Engineer: The target is a bacterial YgiT-type zinc finger domain-containing protein, or possibly one domain of it.

Its sequence is: MCGEHQVSKQWVPTTFEYDEDGVSIRVPNVYAWVCPQDGEASFTPETTDELIATVRELITPAKRARERRSMPTEYIVRVA

The starting antibody Fv, numbered sequentially along each chain, is: VH: QVQLVQSGAEVKKPGSSVKVSCKASGDNFDLYYFSWVRQAPGQGLEWMGGIDAMMDKPNYAPKFQDTVTITADKSTNTVYMEMRSLRSEDTAVYYCASKPFRVEGNRRRDPWGQGTLVTVSS VL: QSALTQPASVSGSPGQSITISCTGTSSGVVDLDYASWYQQHPGKAPKLMIFDVSKRPSGVSNRFSGSKSGNTASLTISGLQVEDEADYYCSSRLKDTNIIVFGGGTKLTVL

Predicted structure:
């Protein structure tokens, strides 16, 4: 249930975005309970732990890569 | 939706410390970034610092780096701002604000606490 | 002084449009791609009106719009209403950091 209108949240894929010191990490296809009215998302505890682990492991290498590059650069990691 | 409730007003003497709390309600505290912003009487907004709850990593404006400590307690969903060596010019309303985690296409709201008045006088 | 400069005041009549500017004081220091605007009524906490230059949060009227050109972000309020009378702050971050800066604020008077 979400919002003042008692509308049910929907279980749908989202793209999670994290930004630190000008470096961005985007994680697509992350399922969450999303309010259809305002887009407010709620992640399960398991998904939250996975997102934190993913961001923690990627942010330091990404910052180091940015220091080596003079132009905006996008690295794409494809899984399955 | 996240709501932020801050601790009550404080009166302090110069040279002392203050610790203001900001309790967050709602889901996913661990994914939020929280800011502390102060406003002296009749003045504008001044960003002091914040904490990335995801990384448990604070960052500070250079002006406050030596006198302010920001912490998060995930077990109580509470963020703290402690300011040491208070001076009279530190009299202000201190706000916490959250920056919800970003989800593409989300029409986010960045809630603010109600503010905590800290008065520093002899 | 702040790295972001706003006019001290602006005014307009009900039904008109006004624009509030927010200019970086030095080129390349503030990353205005993250420009945000806050409305603050007396005695109240600030409220986010615009983020990421031009995006509106849920619950914010489409009378509020944002834009950026060069080193200046702008907030435009169309169809001015008496309740729009408030202080408005721009904010963004220093380039390549998580350091946040606020402009000095602009008092909007609706006559």
């Amino acid at each position: 249930m979400c919002g003042e209108h008692q509308v049910s949240k929907q279980w749908v894929p989202t793209t999670f975005e994290y930004d630190e010191d000008g470096v961005s990490i985007r994680v697509p296809n992350v399922y969450a309970w999303v309010c259809p009215q305002d887009g407010e998302a709620s992640f399960t505890p398991e998904t939250t732990d996975e997102l934190i682990a993913t961001v923690r492991e990627l942010i330091t290498p990404a910052k180091r890569a940015r220091e080596r590059r003079s132009m905006p650069t996008e690295y794409i990691v494809r899984v399955a | 939706q996240v709501q932020l409730v801050q601790s009550g007003a404080e009166v302090k003497k110069p040279g002392s410390s203050v610790k203001v709390s900001c309790k967050a309600s709602g889901d996913n505290f661990d994914l939020y970034y929280f800011s502390w912003v102060r406003q002296a009487p009749g003045q504008g907004l001044e960003w002091m610092g914040g904490i990335d709850a995801m990384m448990d990593k604070p960052n500070y404006a250079p002006k406050f780096q030596d006198t302010v400590t920001i912490t998060a307690d995930k077990s109580t969903n509470t963020v703290y701002m402690e300011m040491r060596s208070l001076r009279s010019e530190d009299t202000a309303v201190y706000y916490c604000a959250s920056k919800p985690f970003r989800v593409e296409g989300n029409r986010r709201r960045d809630p603010w606490g109600q503010g905590t008045l800290v008065t520093v006088s002899s | 002084q702040s790295a972001l400069t706003q006019p001290a005041s602006v005014s307009g009549s009900p039904g008109q449009s006004i624009t509030i500017s927010c200019t970086g004081t030095s080129s390349g220091v503030v990353d205005l791609d993250y420009a945000s605007w806050y409305q603050q009524h007396p005695g109240k906490a600030p409220k986010l009106m615009i983020f990421d230059v031009s995006k509106r949060p849920s619950g914010v009227s489409n009378r509020f719009s944002g834009s950026k050109s060069g080193n200046t972000a702008s907030l435009t309020i169309s169809g001015l209403q008496v309740e729009d009378e408030a202080d408005y702050y721009c904010s963004s971050r220093l380039k390549d950091t998580n350091i946040i800066v606020f402009g000095g604020g602009t008092k909007l008077t609706v006559l």

What is the site like?

Analyst: Target strands and a loop supply Phe16, Tyr18 and Phe43, beside a helix bearing Ile52 and Val55. Acidic residues, including Glu20, Asp21, Asp38 and Glu40, border this hydrophobic surface. Every structure and outcome here is computed, not measured.

Engineer: What does heavy-chain D27G/L31I with light-chain Y34D do?

Analyst: It ranks far lower, and no reliable complex is predicted. In CDR-H1, Gly27 cannot make the aspartate's hydrogen bond to target Ser42, and isoleucine may fit poorly where Leu31 meets target Phe16, Phe43, Thr48 and Ile52. Neither effect is isolated.

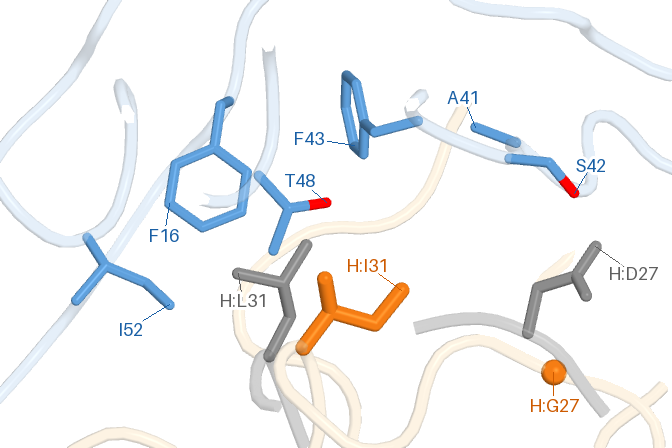
Heavy-chain D27G/L31I is overlaid on the starting pose near target Phe16, Ser42 and Phe43, with old side chains gray, new ones orange and target residues blue. Throughout, dashed lines are the polar contacts of just the one model drawn; the text goes by what most predictions agree on, which may be fewer bonds.

Engineer: And heavy-chain V103T/N106Y with light-chain N98D?

Analyst: The ranking hardly moves. In CDR-H3, Thr103 keeps the similarly shaped valine's contacts with target Thr14 and Phe43. Heavy-chain Tyr106 trades a hydrogen bond to target Gly39 for packing against Gly39 and Glu40. Light-chain Asp98 still bonds to target Asp21's backbone but brings like charges together.

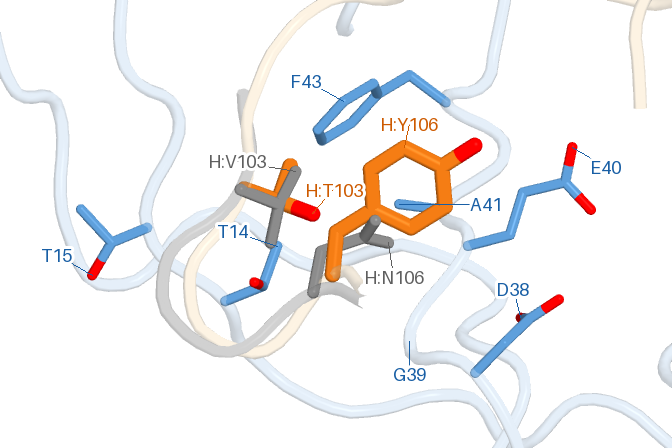
Heavy-chain V103T/N106Y is shown with target Thr14, Gly39, Glu40 and Phe43.

Engineer: What about heavy-chain D27F/L31Y/V103L with light-chain D96N?

Analyst: This design ranks far lower, without a dependable pose. Larger heavy-chain residues may crowd the surface around target Phe43, while light-chain Asn96 lacks the charge for the earlier salt bridge to target Arg66.

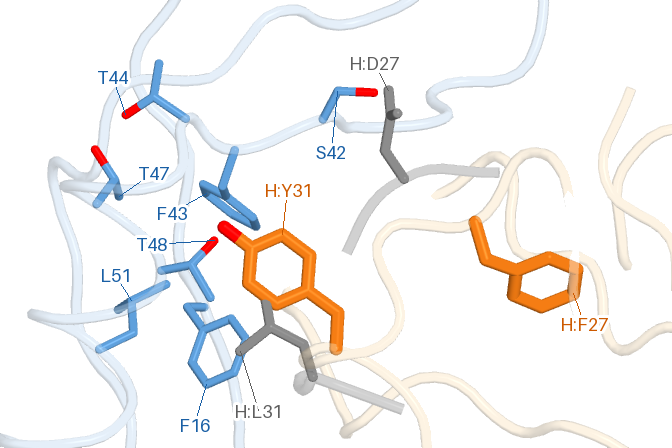
Heavy-chain D27F/L31Y is overlaid on the starting pose near target Phe16, Ser42 and Phe43.

Engineer: How does heavy-chain D52H with light-chain R93N/D96K fare?

Analyst: It ranks about level with the start. In CDR-H2, His52 rests against target Tyr18 without the aspartate's hydrogen bond. In CDR-L3, Lys96 gives up the salt bridge to target Arg66, suggesting that neither bond is essential.

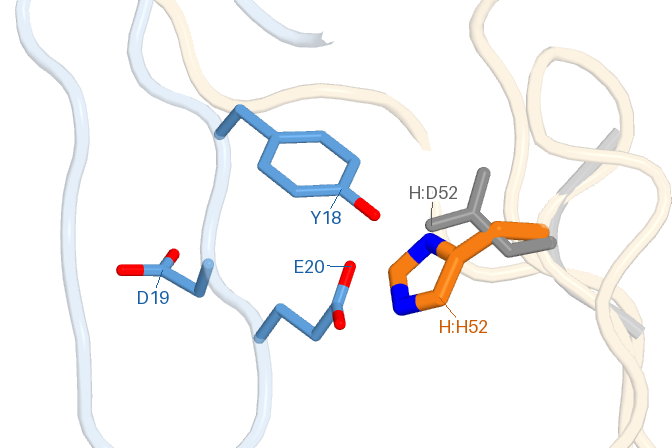
Heavy-chain D52H appears beside target Tyr18, Asp19 and Glu20.

Engineer: And heavy-chain M54Q/N106D with light-chain D96S?

Analyst: The ranking falls sharply, and the binder's placement becomes uncertain. Met54 in CDR-H2 lies among target Phe16, Tyr18, Ile52 and Val55, where a polar amide is probably costly to bury. Heavy-chain Asp106 could also be repelled by nearby target acids.

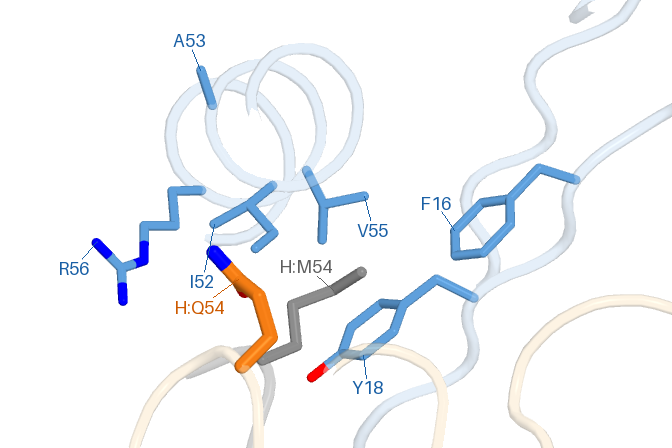
Heavy-chain M54Q is overlaid on the starting pose among target Phe16, Tyr18, Ile52 and Val55.

Engineer: What comes of heavy-chain D52N/N106Y with light-chain N98D?

Analyst: The modelled interaction gets stronger, making this the current lead. Heavy-chain Asn52 keeps the hydrogen bond to target Tyr18 while removing a negative charge near Glu20. The other two mutations make much the same contacts as in their earlier, neutral combination. Reduced repulsion may therefore help, although Asn52 is not tested alone.

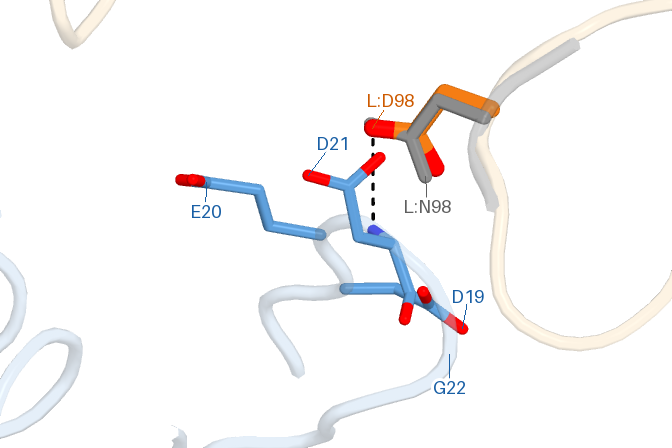
Light-chain N98D is shown with target Asp19, Glu20, Asp21 and Gly22.

Engineer: From there, what about heavy-chain D27Y/N28L/R102K/V103Y?

Analyst: It ranks lower. CDR-H1 loses its hydrogen bonds to target Ser42, Thr48 and the Phe43 backbone. Heavy-chain Lys102 keeps the backbone pairing with target Glu17 but loses arginine's salt bridge. A new bond from heavy-chain Tyr103 to target Ala41 apparently cannot compensate.

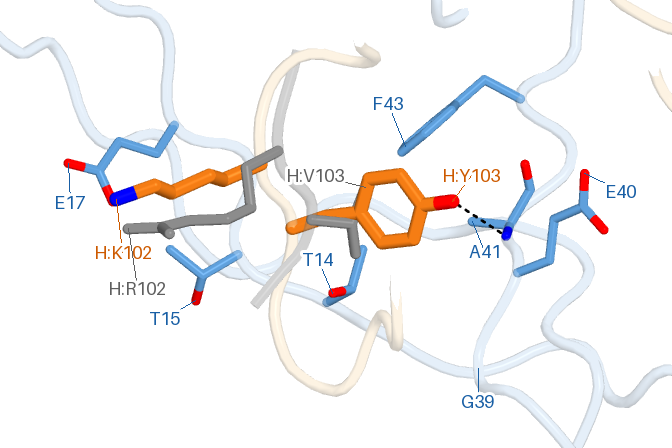
Heavy-chain R102K/V103Y appears with target Glu17, Glu40, Ala41 and Phe43.

Engineer: And heavy-chain V103T/E104S/R107L?

Analyst: The modelled interaction is essentially unchanged. In CDR-H3, Ser104 loses the salt bridge to target Arg26 but keeps the backbone pairing with Thr15 and adds a bond to Thr14. Heavy-chain Leu107 likewise retains its backbone bond to target Asp38. Such main-chain bonds may explain the tolerance for different side chains.

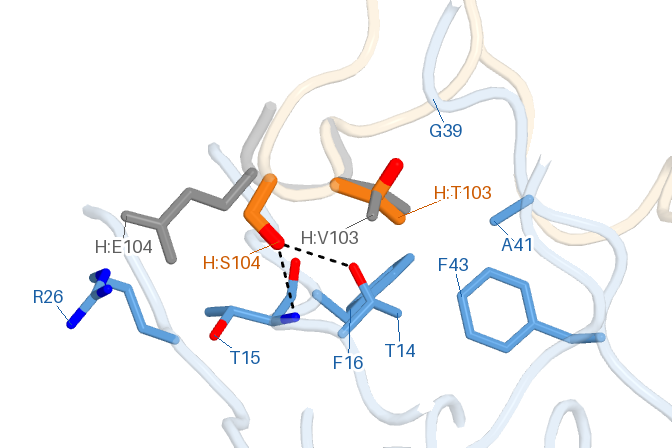
Heavy-chain V103T/E104S is drawn with target Thr14, Thr15, Arg26 and Phe43.

Engineer: How about heavy-chain F101R/Y106H with light-chain T97S?

Analyst: That ranks below the current lead. Arg101 in CDR-H3 still lies against target Phe16 and Tyr18, but these rings probably suit phenylalanine better than a charged group. Heavy-chain His106 also loses tyrosine's contact with target Glu40.

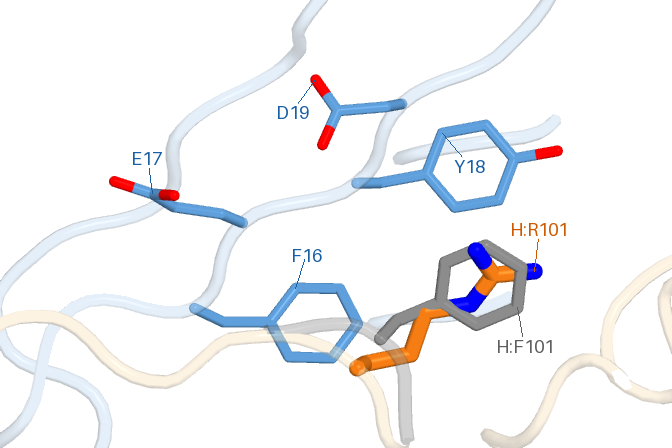
Heavy-chain F101R is shown beside target Phe16 and Tyr18.

Engineer: What does heavy-chain D30V/R102Q/Y106N/R107G do?

Analyst: The modelled interaction gets weaker. In CDR-H3, neutral Gln102 cannot form a salt bridge with target Glu17, Asn106 loses the packing against target Gly39 and Glu40, and flexible Gly107 loses the backbone bond to target Asp38. Any of these could contribute.

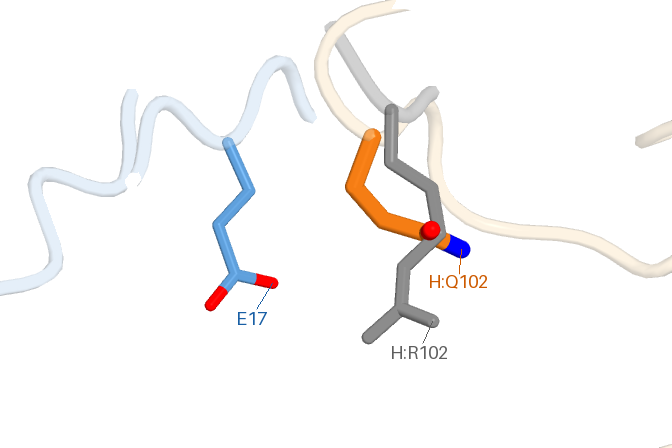
Heavy-chain R102Q appears next to target Glu17.

Engineer: And heavy-chain Y32H/M54L/R107L?

Analyst: It ranks higher and becomes the current lead. Heavy-chain Leu54 keeps methionine's contacts with target Tyr18, Ile52 and Val55, drops those with Phe16 and Leu51, and bonds through its backbone to Arg56. A less flexible hydrophobic residue may suit this patch. Heavy-chain His32 has no lasting target contact and Leu107 keeps the same backbone bond, but either could contribute indirectly.

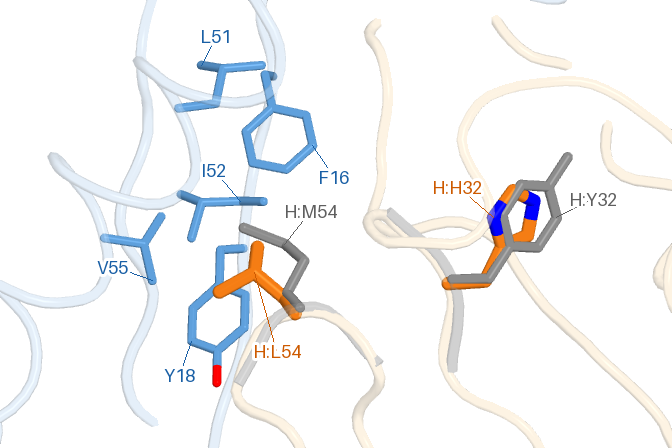
Heavy-chain Y32H/M54L is drawn with target Phe16, Tyr18, Ile52 and Val55.

Engineer: What about heavy-chain N52D with light-chain Y34S/D96Y/D98N?

Analyst: There is little change in rank. Heavy-chain Asp52 still bonds to target Tyr18 but restores the like charge near Glu20, while light-chain Asn98 removes one near target Asp21. The effects may cancel, or both may be small.

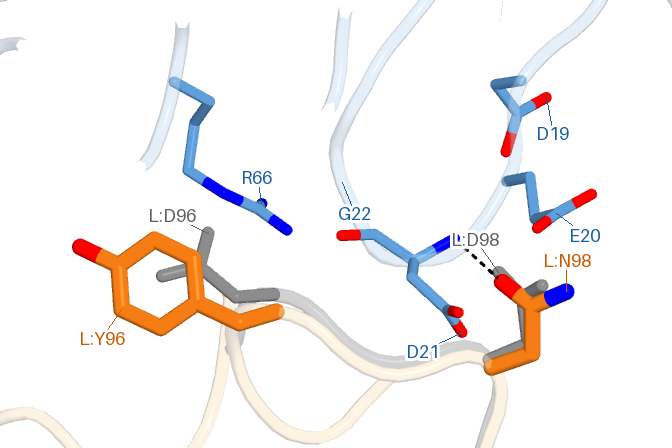
Light-chain D96Y/D98N is shown with target Glu20, Asp21 and Arg66.

Engineer: How does heavy-chain N28K/F101M/G105S/Y106Q fare?

Analyst: It ranks far lower, and the pose moves. Heavy-chain Lys28 loses asparagine's hydrogen bonds to target Phe43 and Thr48, which may require a short amide. Replacing the rings at heavy-chain 101 and 106 also removes their packing against target Tyr18, Gly39 and Glu40.

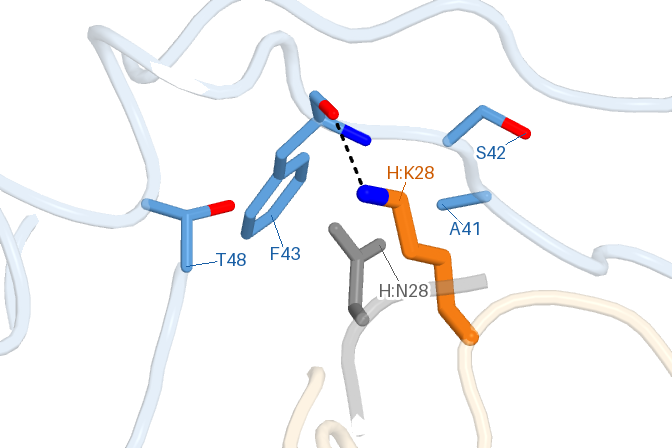
Heavy-chain N28K appears with target Ser42, Phe43 and Thr48.

Engineer: And heavy-chain N52Y/F101L/Y106N?

Analyst: The modelled interaction gets much weaker. Heavy-chain Tyr52 bonds to target Asp19's backbone instead of Tyr18, heavy-chain Leu101 no longer reaches Tyr18, and heavy-chain Asn106 has no stable contact. Heavy-chain Arg102 also loses its backbone pairing with target Glu17, suggesting that the changed bulk unsettles CDR-H3.

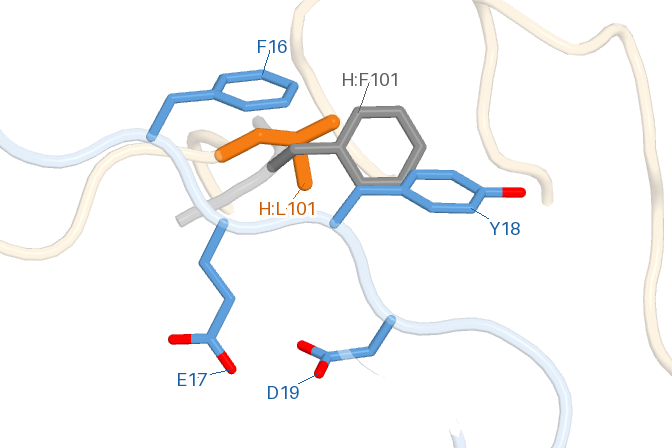
Heavy-chain F101L is drawn with target Phe16, Glu17 and Tyr18.

Engineer: What comes of heavy-chain V103T/L107R with light-chain V29D/V53A?

Analyst: This design ranks higher and takes over as the current lead. Heavy-chain Thr103 adds contact with target Phe16, and the restored Arg107 adds a bond to target Gln37's backbone. Neighbouring heavy-chain Arg108 gains a salt bridge to target Glu40. Neither light-chain position makes steady contact. Since V103T also appears in two neutral designs, better engagement of the acidic edge is a plausible but unproven explanation.

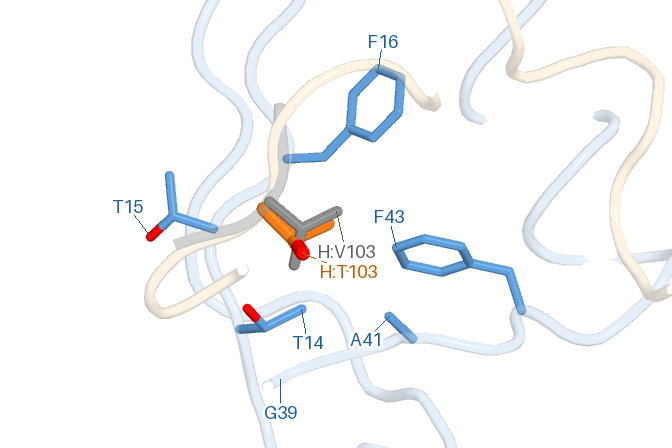
Heavy-chain V103T is shown among target Thr14, Phe16, Ala41 and Phe43.

Engineer: How about heavy-chain R102F/E104Y with light-chain S58R/D98S?

Analyst: It falls far below the current lead. The new heavy-chain rings find hydrophobic contacts, but those positions lose their backbone pairing with target Glu17 and Thr15, which probably aligns CDR-H3 along the strand. Light-chain Arg58 also loses serine's contact with target Asp38.

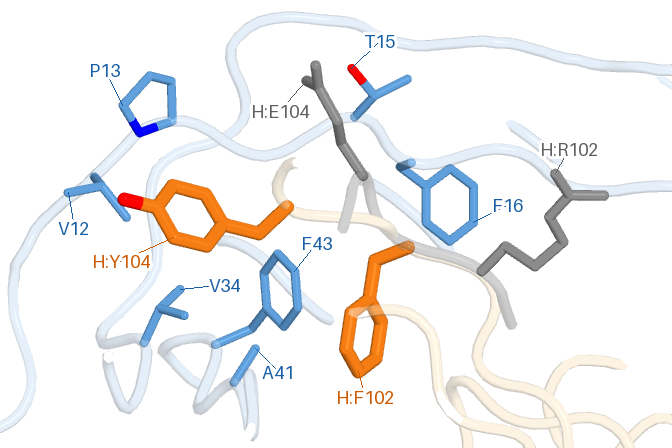
Heavy-chain R102F/E104Y appears with target Val12, Val34, Ala41 and Phe43.

Engineer: And heavy-chain L54E/Y106F with light-chain D96T/T97I?

Analyst: It ranks far lower, with no trustworthy pose. Heavy-chain Glu54 would put a charge where leucine meets target Tyr18, Ile52 and Val55. That seems the likeliest cause, since heavy-chain 106 stays aromatic and the two light-chain positions only graze the target in the current lead.

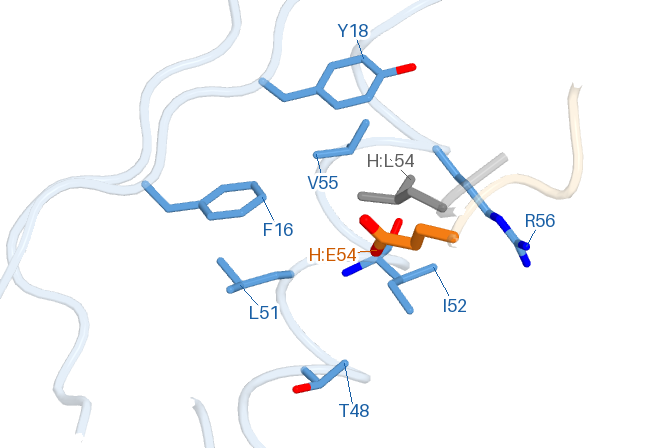
Heavy-chain L54E is overlaid on the current lead's pose near target Tyr18, Ile52 and Val55.

Engineer: Which design is best overall?

Analyst: The one carrying heavy-chain Y32H/D52N/M54L/V103T/N106Y and light-chain V29D/V53A/N98D. It ranks far higher than the start, and its interface is predicted with confidence.

Its sequence is: VH: QVQLVQSGAEVKKPGSSVKVSCKASGDNFDLHYFSWVRQAPGQGLEWMGGINALMDKPNYAPKFQDTVTITADKSTNTVYMEMRSLRSEDTAVYYCASKPFRTEGYRRRDPWGQGTLVTVSS VL: QSALTQPASVSGSPGQSITISCTGTSSGDVDLDYASWYQQHPGKAPKLMIFDASKRPSGVSNRFSGSKSGNTASLTISGLQVEDEADYYCSSRLKDTDIIVFGGGTKLTVL

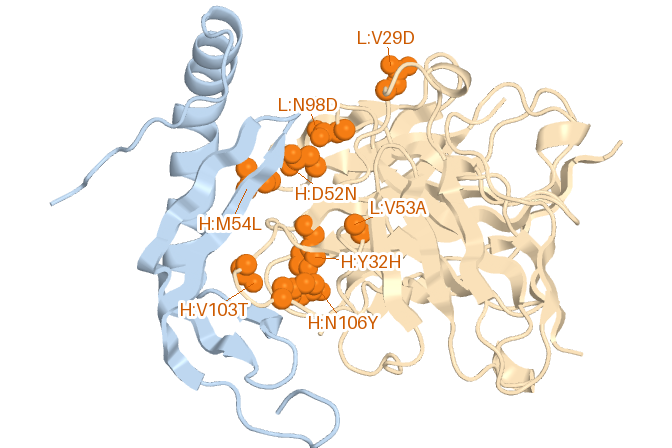
The final complex shows the target in pale blue and the binder in pale orange, with side chains that differ from the start as orange spheres.

Engineer: What does this target want from a binder?

Analyst: The predictions favor a mostly heavy-chain interface, with hydrophobic Leu31, Leu54 and Phe101 covering the target's aromatic residues and adjoining helix. Around them, short polar heavy-chain residues, Asp27, Asn28 and Asn52, supply hydrogen bonds.

In CDR-H3, they favor backbone pairing from positions 102 and 104 to target Glu17 and Thr15, with arginine at 102 and a compact threonine or valine at 103. Heavy-chain Tyr106, Arg107 and Arg108 suit the acidic edge around target Asp38 and Glu40. Light-chain 96 and 98 appear more tolerant.

Because mutations come in groups, individual preferences remain inferences. The predictions argue against polar or charged residues at heavy-chain 54, replacing heavy-chain Asp27, Asn28, Leu31 or Phe101, and bulky substitutions that pull CDR-H3 out of its backbone pairing.